Student: The target is a VRR-NUC domain-containing protein from Eubacterium.

Target sequence: MLEKELEAKLRDAVKQQGGRAYKFTSPGNAGVPDRLVVFPEGKIGFIELKQPGKKPTKNQMLQMNRLTALGCRVYLLDSCARIPYVLEDTQSGLWPIYRWGLHGAL

Starting nanobody: EVQLVESGGGLVQPGGSLRLSCVGSGRGFRNFIVGWYRQAPGQEPEFLARITSAGYTTYADSVKGRFTISRDLAKSTVYLQMDYLKPEDTAVYYCNAANGILLEEAWGQGTQVTVSS

Predicted starting complex, target first:
């Protein structure tokens, strides 16, 4: 799957859930995640898009780790199958980061 | 893949204190956000506290002021200090580690805390 196809599917899924997806840039700060998704009540996620099998650059990993350390939700998205989980986690607020372990006893 | 082992649970009297430990192993654990949850029988899991790799913390209102989460990156360990314990704190306590960049999540097996006279 090409990165453009993944981006289009991400954008559509975000819109269907009432959010907006923006291209994110920070002049002078190479490697920031290239997408910002915003949902109602100010829920925000940073997303780095990659073709399957491609890895972030060293600068991209540095910026993603910095944002994560400050408490932001940051994701590497390399497949359409991960989109529902990423958007659900982005919207979960301050509580569970992922919902995979919440369907039964912990 | 990350693996977690909780310890430090046990029986304690009301008003007492207990310190839980969550030891993490595996690649990149130091970059995971780590949190504590608890579950009493017949109840939904309850978020308690989380801590980022940079040490920023968030607490549930129900435990703010009584519980303190901390992290020792060198020891790959996250702690939950629980003070002024009440019978309603009785539950199985779980640590959770999550990393959105890797889209990974891990849970420990849980440690029982019982607050009773």
């Amino acid at each position: 799957m090409l990165e453009k196809e993944l981006e289009a599917k991400l954008r559509d899924a975000v819109k269907q859930q009432g959010g907006r997806a923006y291209k994110f840039t920070s002049p002078g700060n190479a490697g920031v995640p290239d997408r910002l998704v915003v949902f109602p009540e100010g829920k925000i996620g940073f997303i780095e898009l990659k073709q399957p099998g491609k890895k972030p650059t060293k600068n991209q990993m540095l910026q993603m780790n910095r944002l994560t350390a400050l408490g932001c939700r940051v994701y590497l998205l390399d497949s359409c199958a991960r989109i529902p989980y990423v958007l659900e986690d982005t919207q979960s607020g301050l509580w569970p980061i992922y919902r995979w372990g919440l369907h039964g006893a912990l | 893949e990350v693996q977690l082992v909780e310890s430090g649970g046990g029986l304690v009297q009301p008003g007492g204190s207990l310190r839980l430990s969550c030891v993490g192993s595996g690649r990149g654990f130091r970059n995971f956000i780590v949190g504590w949850y608890r579950q009493a029988p017949g109840q939904e899991p309850e978020f308690l506290a989380r801590i980022t790799s940079a040490g920023y913390t968030t607490y549930a209102d129900s435990v703010k002021g009584r519980f303190t989460i901390s992290r020792d990156l060198a020891k790959s360990t996250v702690y939950l200090q629980m003070d002024y314990l009440k019978p309603e704190d009785t539950a199985v306590y779980y640590c959770n580690a999550a990393n959105g960049i890797l889209l990974e999540e891990a849970w420990g097996q849980g440690t029982q805390v019982t607050v009773s006279s």

Tutor: Every structure and binding outcome here is a computational prediction, not a measurement.

Student: What does p.Tyr56Arg do in the binder's CDR2?

Tutor: It is predicted to destabilize the complex. Tyr56 rests against target Leu70, whereas the arginine variant has no reliable placement. A charged side chain probably suits that hydrophobic neighbour poorly. The starting design remains the running best.

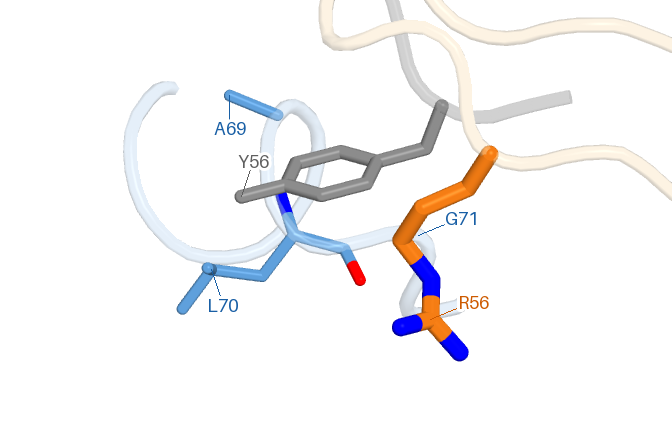
Binder p.Tyr56Arg beside target Ala69, Leu70 and Gly71, with the old side chain gray, the new orange and target residues blue. Each close-up shows one of several predicted models, with close polar atoms joined by dashes; only those that persist from model to model count as bonds in the text.

Student: And p.Thr52Ile, p.Gly100Ser and p.Glu104His together?

Tutor: That variant is less likely to bind, by the model, and its position is uncertain. In CDR2, Thr52 hydrogen-bonds to the backbone of target Ala69, which isoleucine's side chain cannot do. Gly100 and Glu104 in CDR3 only graze the target, but their replacements may also contribute.

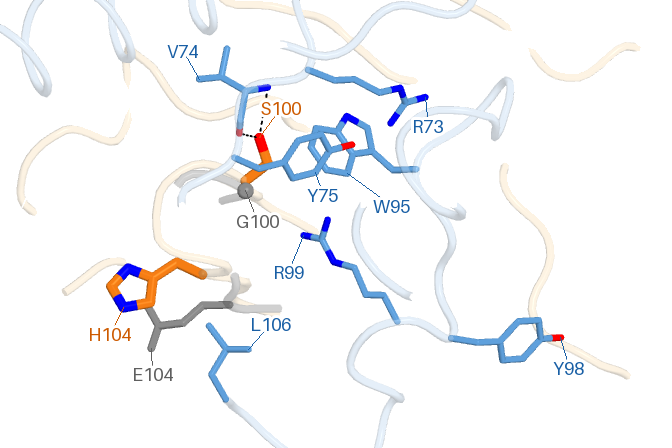
Binder p.Gly100Ser and p.Glu104His with target Val74, Tyr75 and Tyr98.

Student: What about p.Ala54Ser, p.Ile101Gly and p.Glu104Gly?

Tutor: They are predicted to destabilize the complex, leaving no dependable arrangement. Binder Ala54 normally meets target Ala69, while binder Ile101 nestles among target Met61, Met64, Asn65 and Val74. Removing that hydrophobic side chain is a plausible cause, though not isolated here.

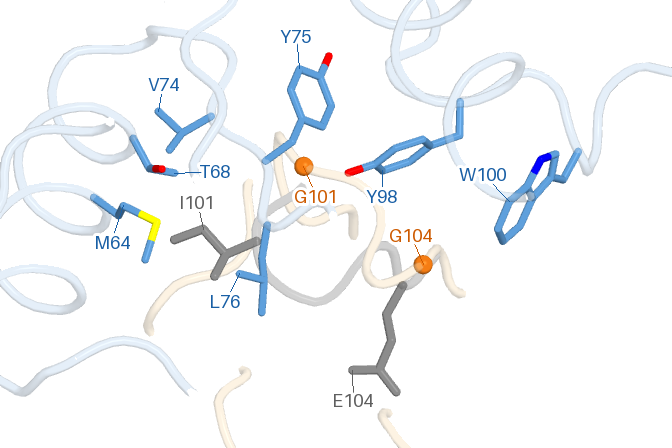
Binder p.Ile101Gly and p.Glu104Gly laid onto the earlier pose, near target Met64, Val74 and Tyr98.

Student: How does p.Ile101Val fare?

Tutor: By the model, binding is less likely. Valine is just one carbon smaller, yet the binder no longer docks convincingly. The target patch around Met64 and Val74 seems to need isoleucine's reach.

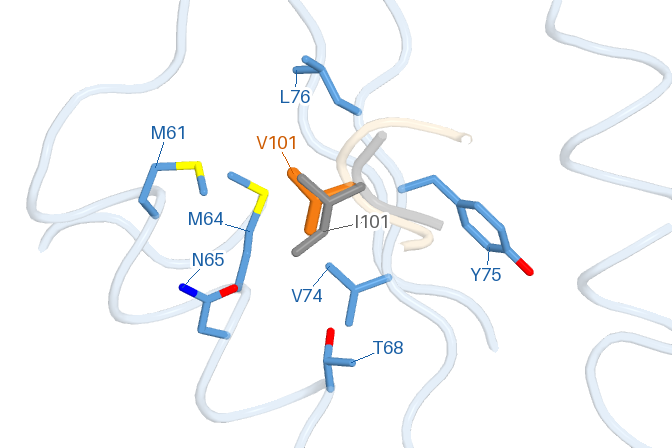
Binder p.Ile101Val among target Met61, Met64, Asn65 and Val74.

Student: And p.Leu103Phe in CDR3?

Tutor: It is predicted to stabilize the complex and becomes the running best. Leucine contacts target Arg82, Val86, Tyr98 and Trp100; phenylalanine lies against Arg82 and Tyr85. A flat aromatic ring may fit that helix surface better.

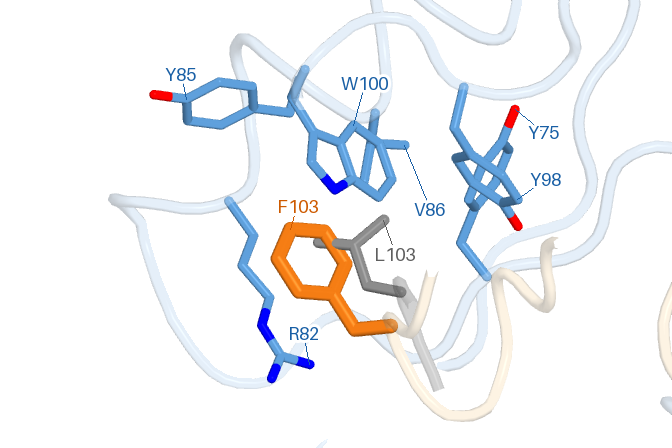
Binder p.Leu103Phe with target Arg82, Tyr85 and Val86.

Student: On that background, what comes of p.Thr52Gly, p.Ser53Arg and p.Tyr56Arg?

Tutor: The model makes binding far less likely and finds no trustworthy pose. CDR2 gives up the hydroxyl that bonds to target Ala69 and the ring that meets Leu70, while bringing two positive charges toward those nonpolar residues.

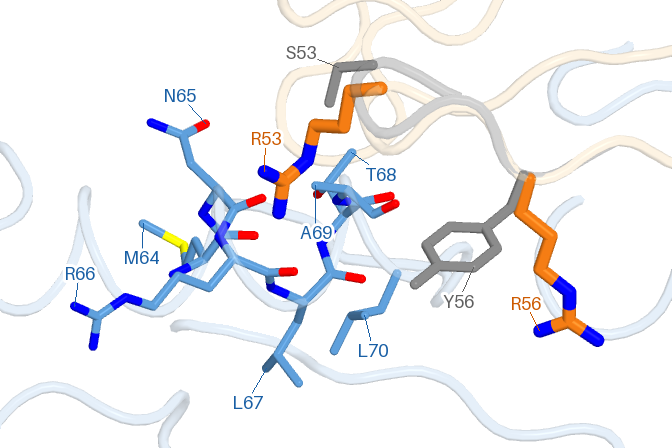
Binder p.Tyr56Arg and p.Ser53Arg laid onto the earlier pose, near target Ala69 and Leu70.

Student: What does p.Asn96His do?

Tutor: Predicted stability is essentially unchanged, so the running best stays. Asn96 in CDR3 has no consistent target partner, and histidine merely brushes target Ile97.

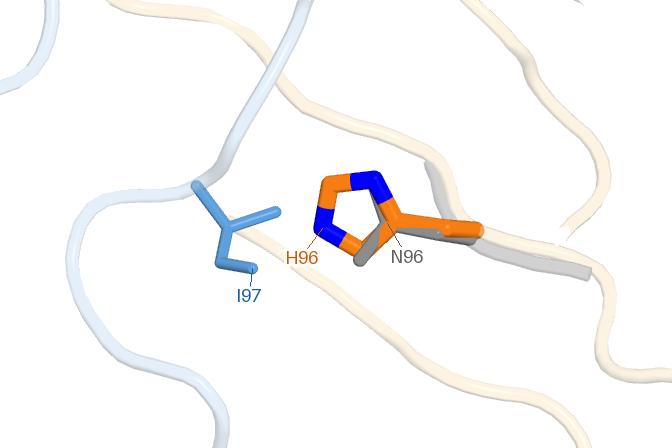
Binder p.Asn96His beside target Ile97.

Student: And p.Asn99Arg?

Tutor: It is predicted to destabilize the complex greatly, with no settled placement. Asn99 in CDR3 makes no lasting target contact, so the contacts don't explain this.

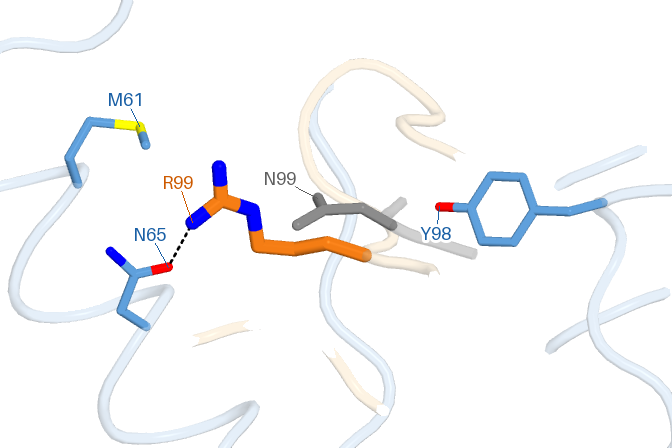
Binder p.Asn99Arg with target Met61, Asn65 and Tyr98.

Student: How about a round with p.Tyr56Ser, p.Asn99Ser and p.Gly100Ser?

Tutor: Binding is far less likely, by the model. In the running best, Tyr56 covers target Leu70, and Gly100 shares a backbone hydrogen bond with target Leu76. The variant cannot be placed reliably, and the mutations' effects cannot be separated.

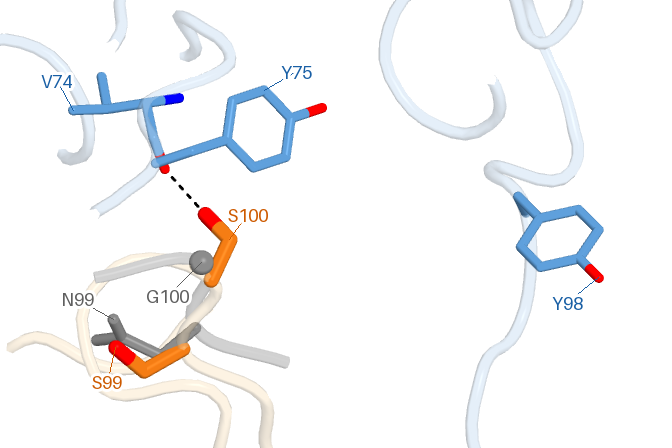
Binder p.Gly100Ser and p.Asn99Ser with target Val74, Tyr75 and Tyr98.

Student: What follows from p.Arg50Lys, p.Tyr56Leu and p.Asn99Thr?

Tutor: They are predicted to destabilize the complex. Arg50 in CDR2 only skims the target; lysine reaches target Trp95 but sits near target Arg73, where like charges may repel. Binder Leu56 scarcely reaches target Leu70, and binder Thr99 stays unengaged. Elsewhere, contacts are both gained and lost.

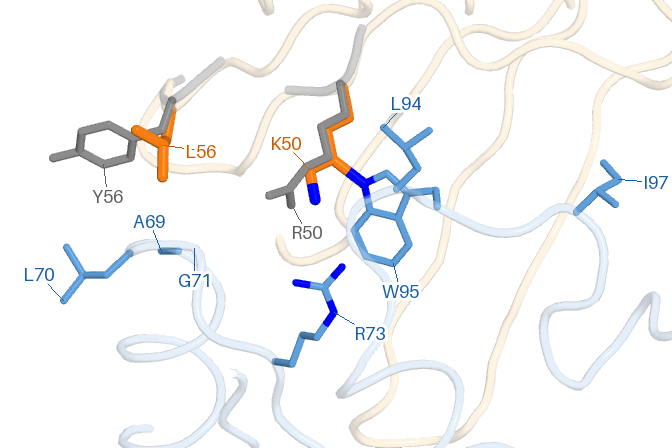
Binder p.Arg50Lys and p.Tyr56Leu with target Leu70, Arg73 and Trp95.

Student: And p.Asn99Phe alone?

Tutor: The model rates it far less likely to bind, with no clear docking. As with arginine, contacts offer no explanation; perhaps Asn99 helps shape the binder's loop.

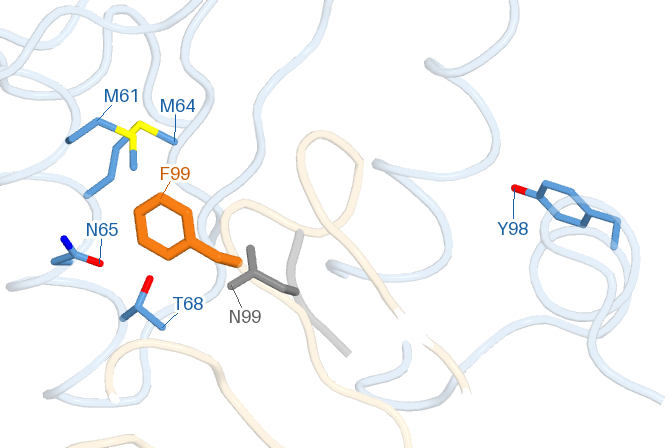
Binder p.Asn99Phe with target Met61, Met64 and Asn65.

Student: What about p.Ser53Tyr, p.Asn99Glu and p.Ile101His?

Tutor: A large destabilization is predicted, and the pose is unresolved. Binder Ser53 hardly meets the target, but positions 99 and 101 are each sensitive alone. Polar histidine probably replaces isoleucine poorly against target Met64 and Val74.

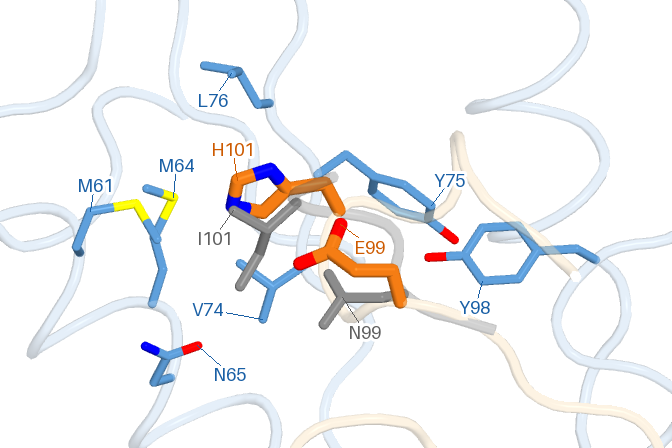
Binder p.Ile101His and p.Asn99Glu laid onto the earlier pose, near target Met61, Met64 and Val74.

Student: And p.Ile33Arg, p.Thr58Ser and p.Gly100Asn?

Tutor: This design is less likely to bind, by the model. In CDR1, Arg33 trades isoleucine's contact with target Thr68 for a salt bridge to Asp89 and a hydrogen bond to Trp95's backbone. Binder Asn100 hydrogen-bonds to target Tyr85 and Asp89, but the pose shifts and binder position 58 loses target Leu94. The new polar contacts may not repay the cost of shedding water.

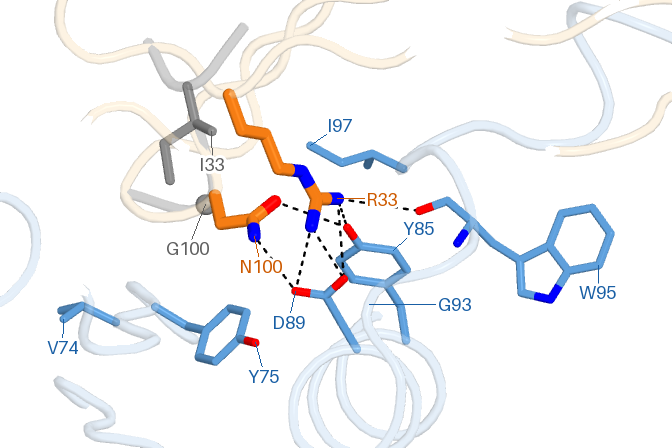
Binder p.Gly100Asn and p.Ile33Arg with target Tyr85, Asp89 and Trp95.

Student: How do p.Tyr56Asp, p.Gly100Phe and p.Glu105Gln fare?

Tutor: They are predicted to destabilize the complex severely, and no credible pose emerges. The ring against target Leu70 disappears, and phenylalanine may crowd the target strand that binder Gly100 bonds to. Binder Glu105 has only glancing contacts to lose.

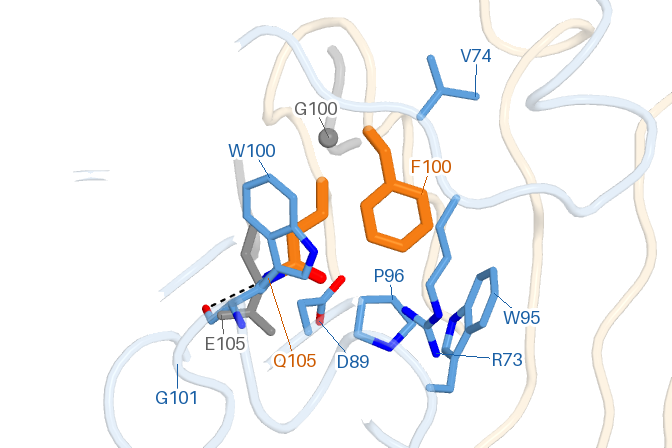
Binder p.Gly100Phe and p.Glu105Gln with target Val74, Asp89 and Trp100.

Student: What about p.Ile33Val, p.Asn96His and p.Leu102Phe?

Tutor: By the model, this variant is more likely to bind, and it becomes the running best. Binder Leu102 has no steady partner, whereas Phe102 lies against target Met61 and Leu76. Binder His96 meets target Pro96, while binder Val33 eases off target Thr68. The backbone bond to target Leu76 passes from binder Gly100 to Ile101. Extra hydrophobic burial may help, but no mutation earns sole credit.

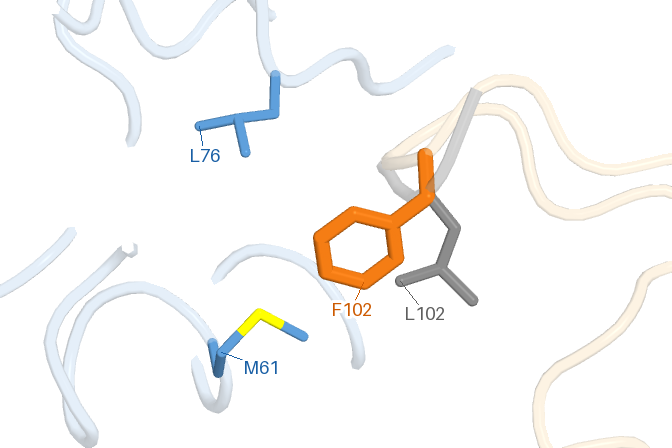
Binder p.Leu102Phe beside target Met61 and Leu76.

Student: And p.Gly100Ser, p.Phe102Val and p.Glu105Arg?

Tutor: They are predicted to destabilize the complex greatly. Binder Ser100 gains a hydrogen bond to target Val74's backbone, but valine loses the ring's contacts with target Met61 and Leu76, and arginine only grazes target Tyr98, where glutamate rests. Those losses apparently outweigh the gain.

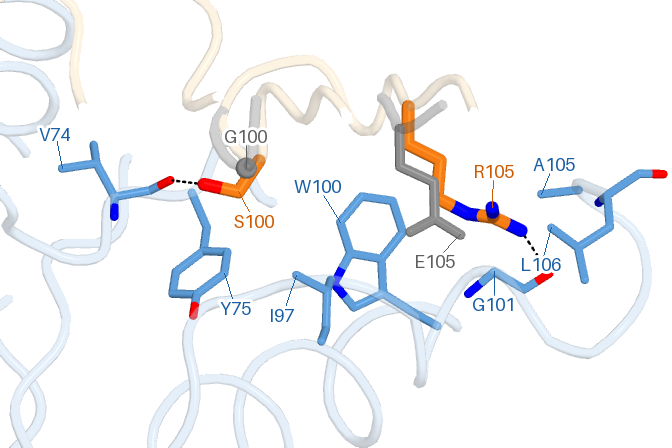
Binder p.Glu105Arg and p.Gly100Ser with target Val74, Tyr75 and Trp100.

Student: What do p.Thr52Trp, p.Gly100Met and p.Ile101Ala do?

Tutor: Binding becomes far less likely in the model, which cannot position the variant with confidence. Tryptophan lacks the hydroxyl that bonds to target Ala69, methionine adds bulk by the target strand, and alanine probably underfills the patch at target Met64 and Val74.

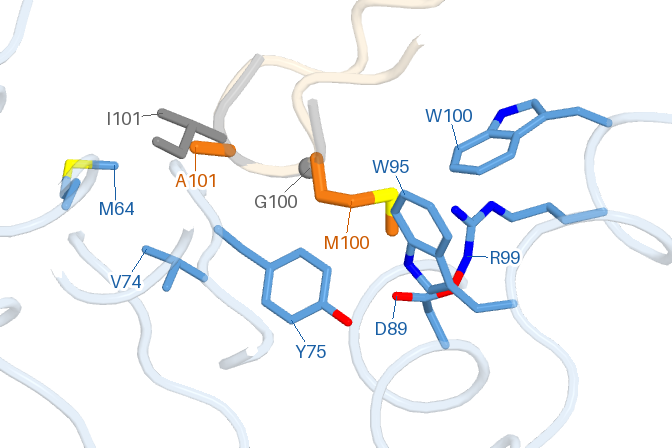
Binder p.Ile101Ala and p.Gly100Met with target Met64, Val74 and Tyr75.

Student: And p.Asn31Ser, p.Tyr56Trp and p.Phe102Leu?

Tutor: The predicted complex is much less stable. Binder position 31 stays peripheral, and tryptophan keeps the contact with target Leu70. However, binder Leu102 disengages, and Ile101 loses its backbone bonds to target Val74 and Leu76. This suggests, without isolating it, that Phe102 helps seat the loop.

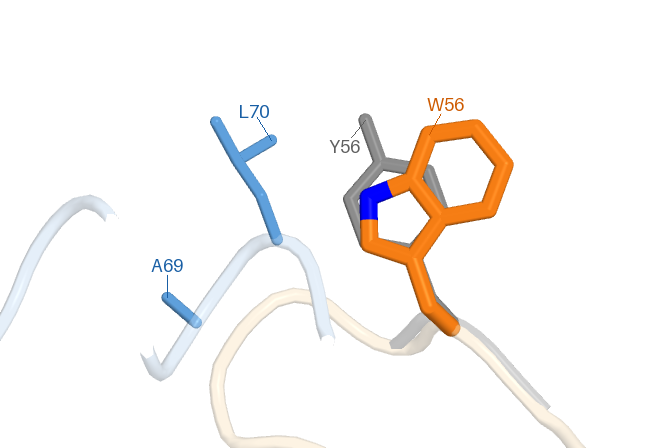
Binder p.Tyr56Trp beside target Ala69 and Leu70.

Student: What about p.Thr58Lys, p.Gly100Thr and p.Glu105Asp?

Tutor: They are predicted to stabilize the complex and are carried forward. Where glycine only skims the target strand, binder Thr100 hydrogen-bonds to target Val74's backbone and leans on Tyr75. The pose shifts, and binder Val33 reaches target Trp95. These gains may offset binder Lys58 loosening from target Leu94, Asp105 disengaging and binder Tyr37 leaving target Pro96, though individual contributions are unknown.

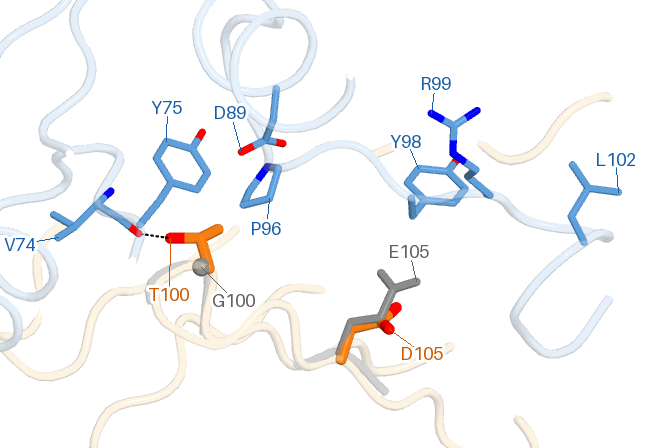
Binder p.Gly100Thr and p.Glu105Asp with target Val74, Tyr75 and Tyr98.

Student: Which design is best overall?

Tutor: That one, which is far more likely to bind than the start, by the model, and has a confidently predicted interface. It carries p.Ile33Val, p.Thr58Lys, p.Asn96His, p.Gly100Thr, p.Leu102Phe, p.Leu103Phe and p.Glu105Asp.

Final nanobody: EVQLVESGGGLVQPGGSLRLSCVGSGRGFRNFVVGWYRQAPGQEPEFLARITSAGYTKYADSVKGRFTISRDLAKSTVYLQMDYLKPEDTAVYYCHAANTIFFEDAWGQGTQVTVSS

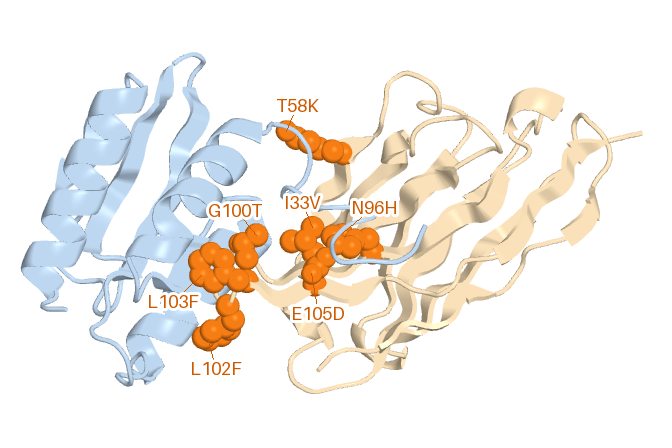
The whole final complex, target pale blue and binder pale orange, with side chains that differ from the start as orange spheres.

Student: So what does this target want from a binder?

Tutor: The predictions favor a CDR3 that pairs with the target's Val74 to Leu76 strand and covers the hydrophobic surface around it. Binder Ile101 supplies backbone bonds and a side chain that even valine cannot replace. Phenylalanine is favored at 103, against target Tyr75, Arg82, Tyr85 and Val86, and probably at 102, against target Met61 and Leu76. Threonine fits at 100, though that evidence comes only from combined mutations.

In CDR2, they favor keeping Thr52's hydroxyl for target Ala69 and Tyr56's ring for target Leu70. The binder's framework aromatics Tyr37, Phe47, Tyr94 and Trp107 extend the interface over target Leu94, Tyr98, Trp100 and Leu106.

The predictions argue against shrinking binder Ile101, putting charge at 56, or replacing Asn99 despite its lack of steady contacts. More tentatively, they disfavor large side chains at 100 and trading hydrophobic contacts for polar ones.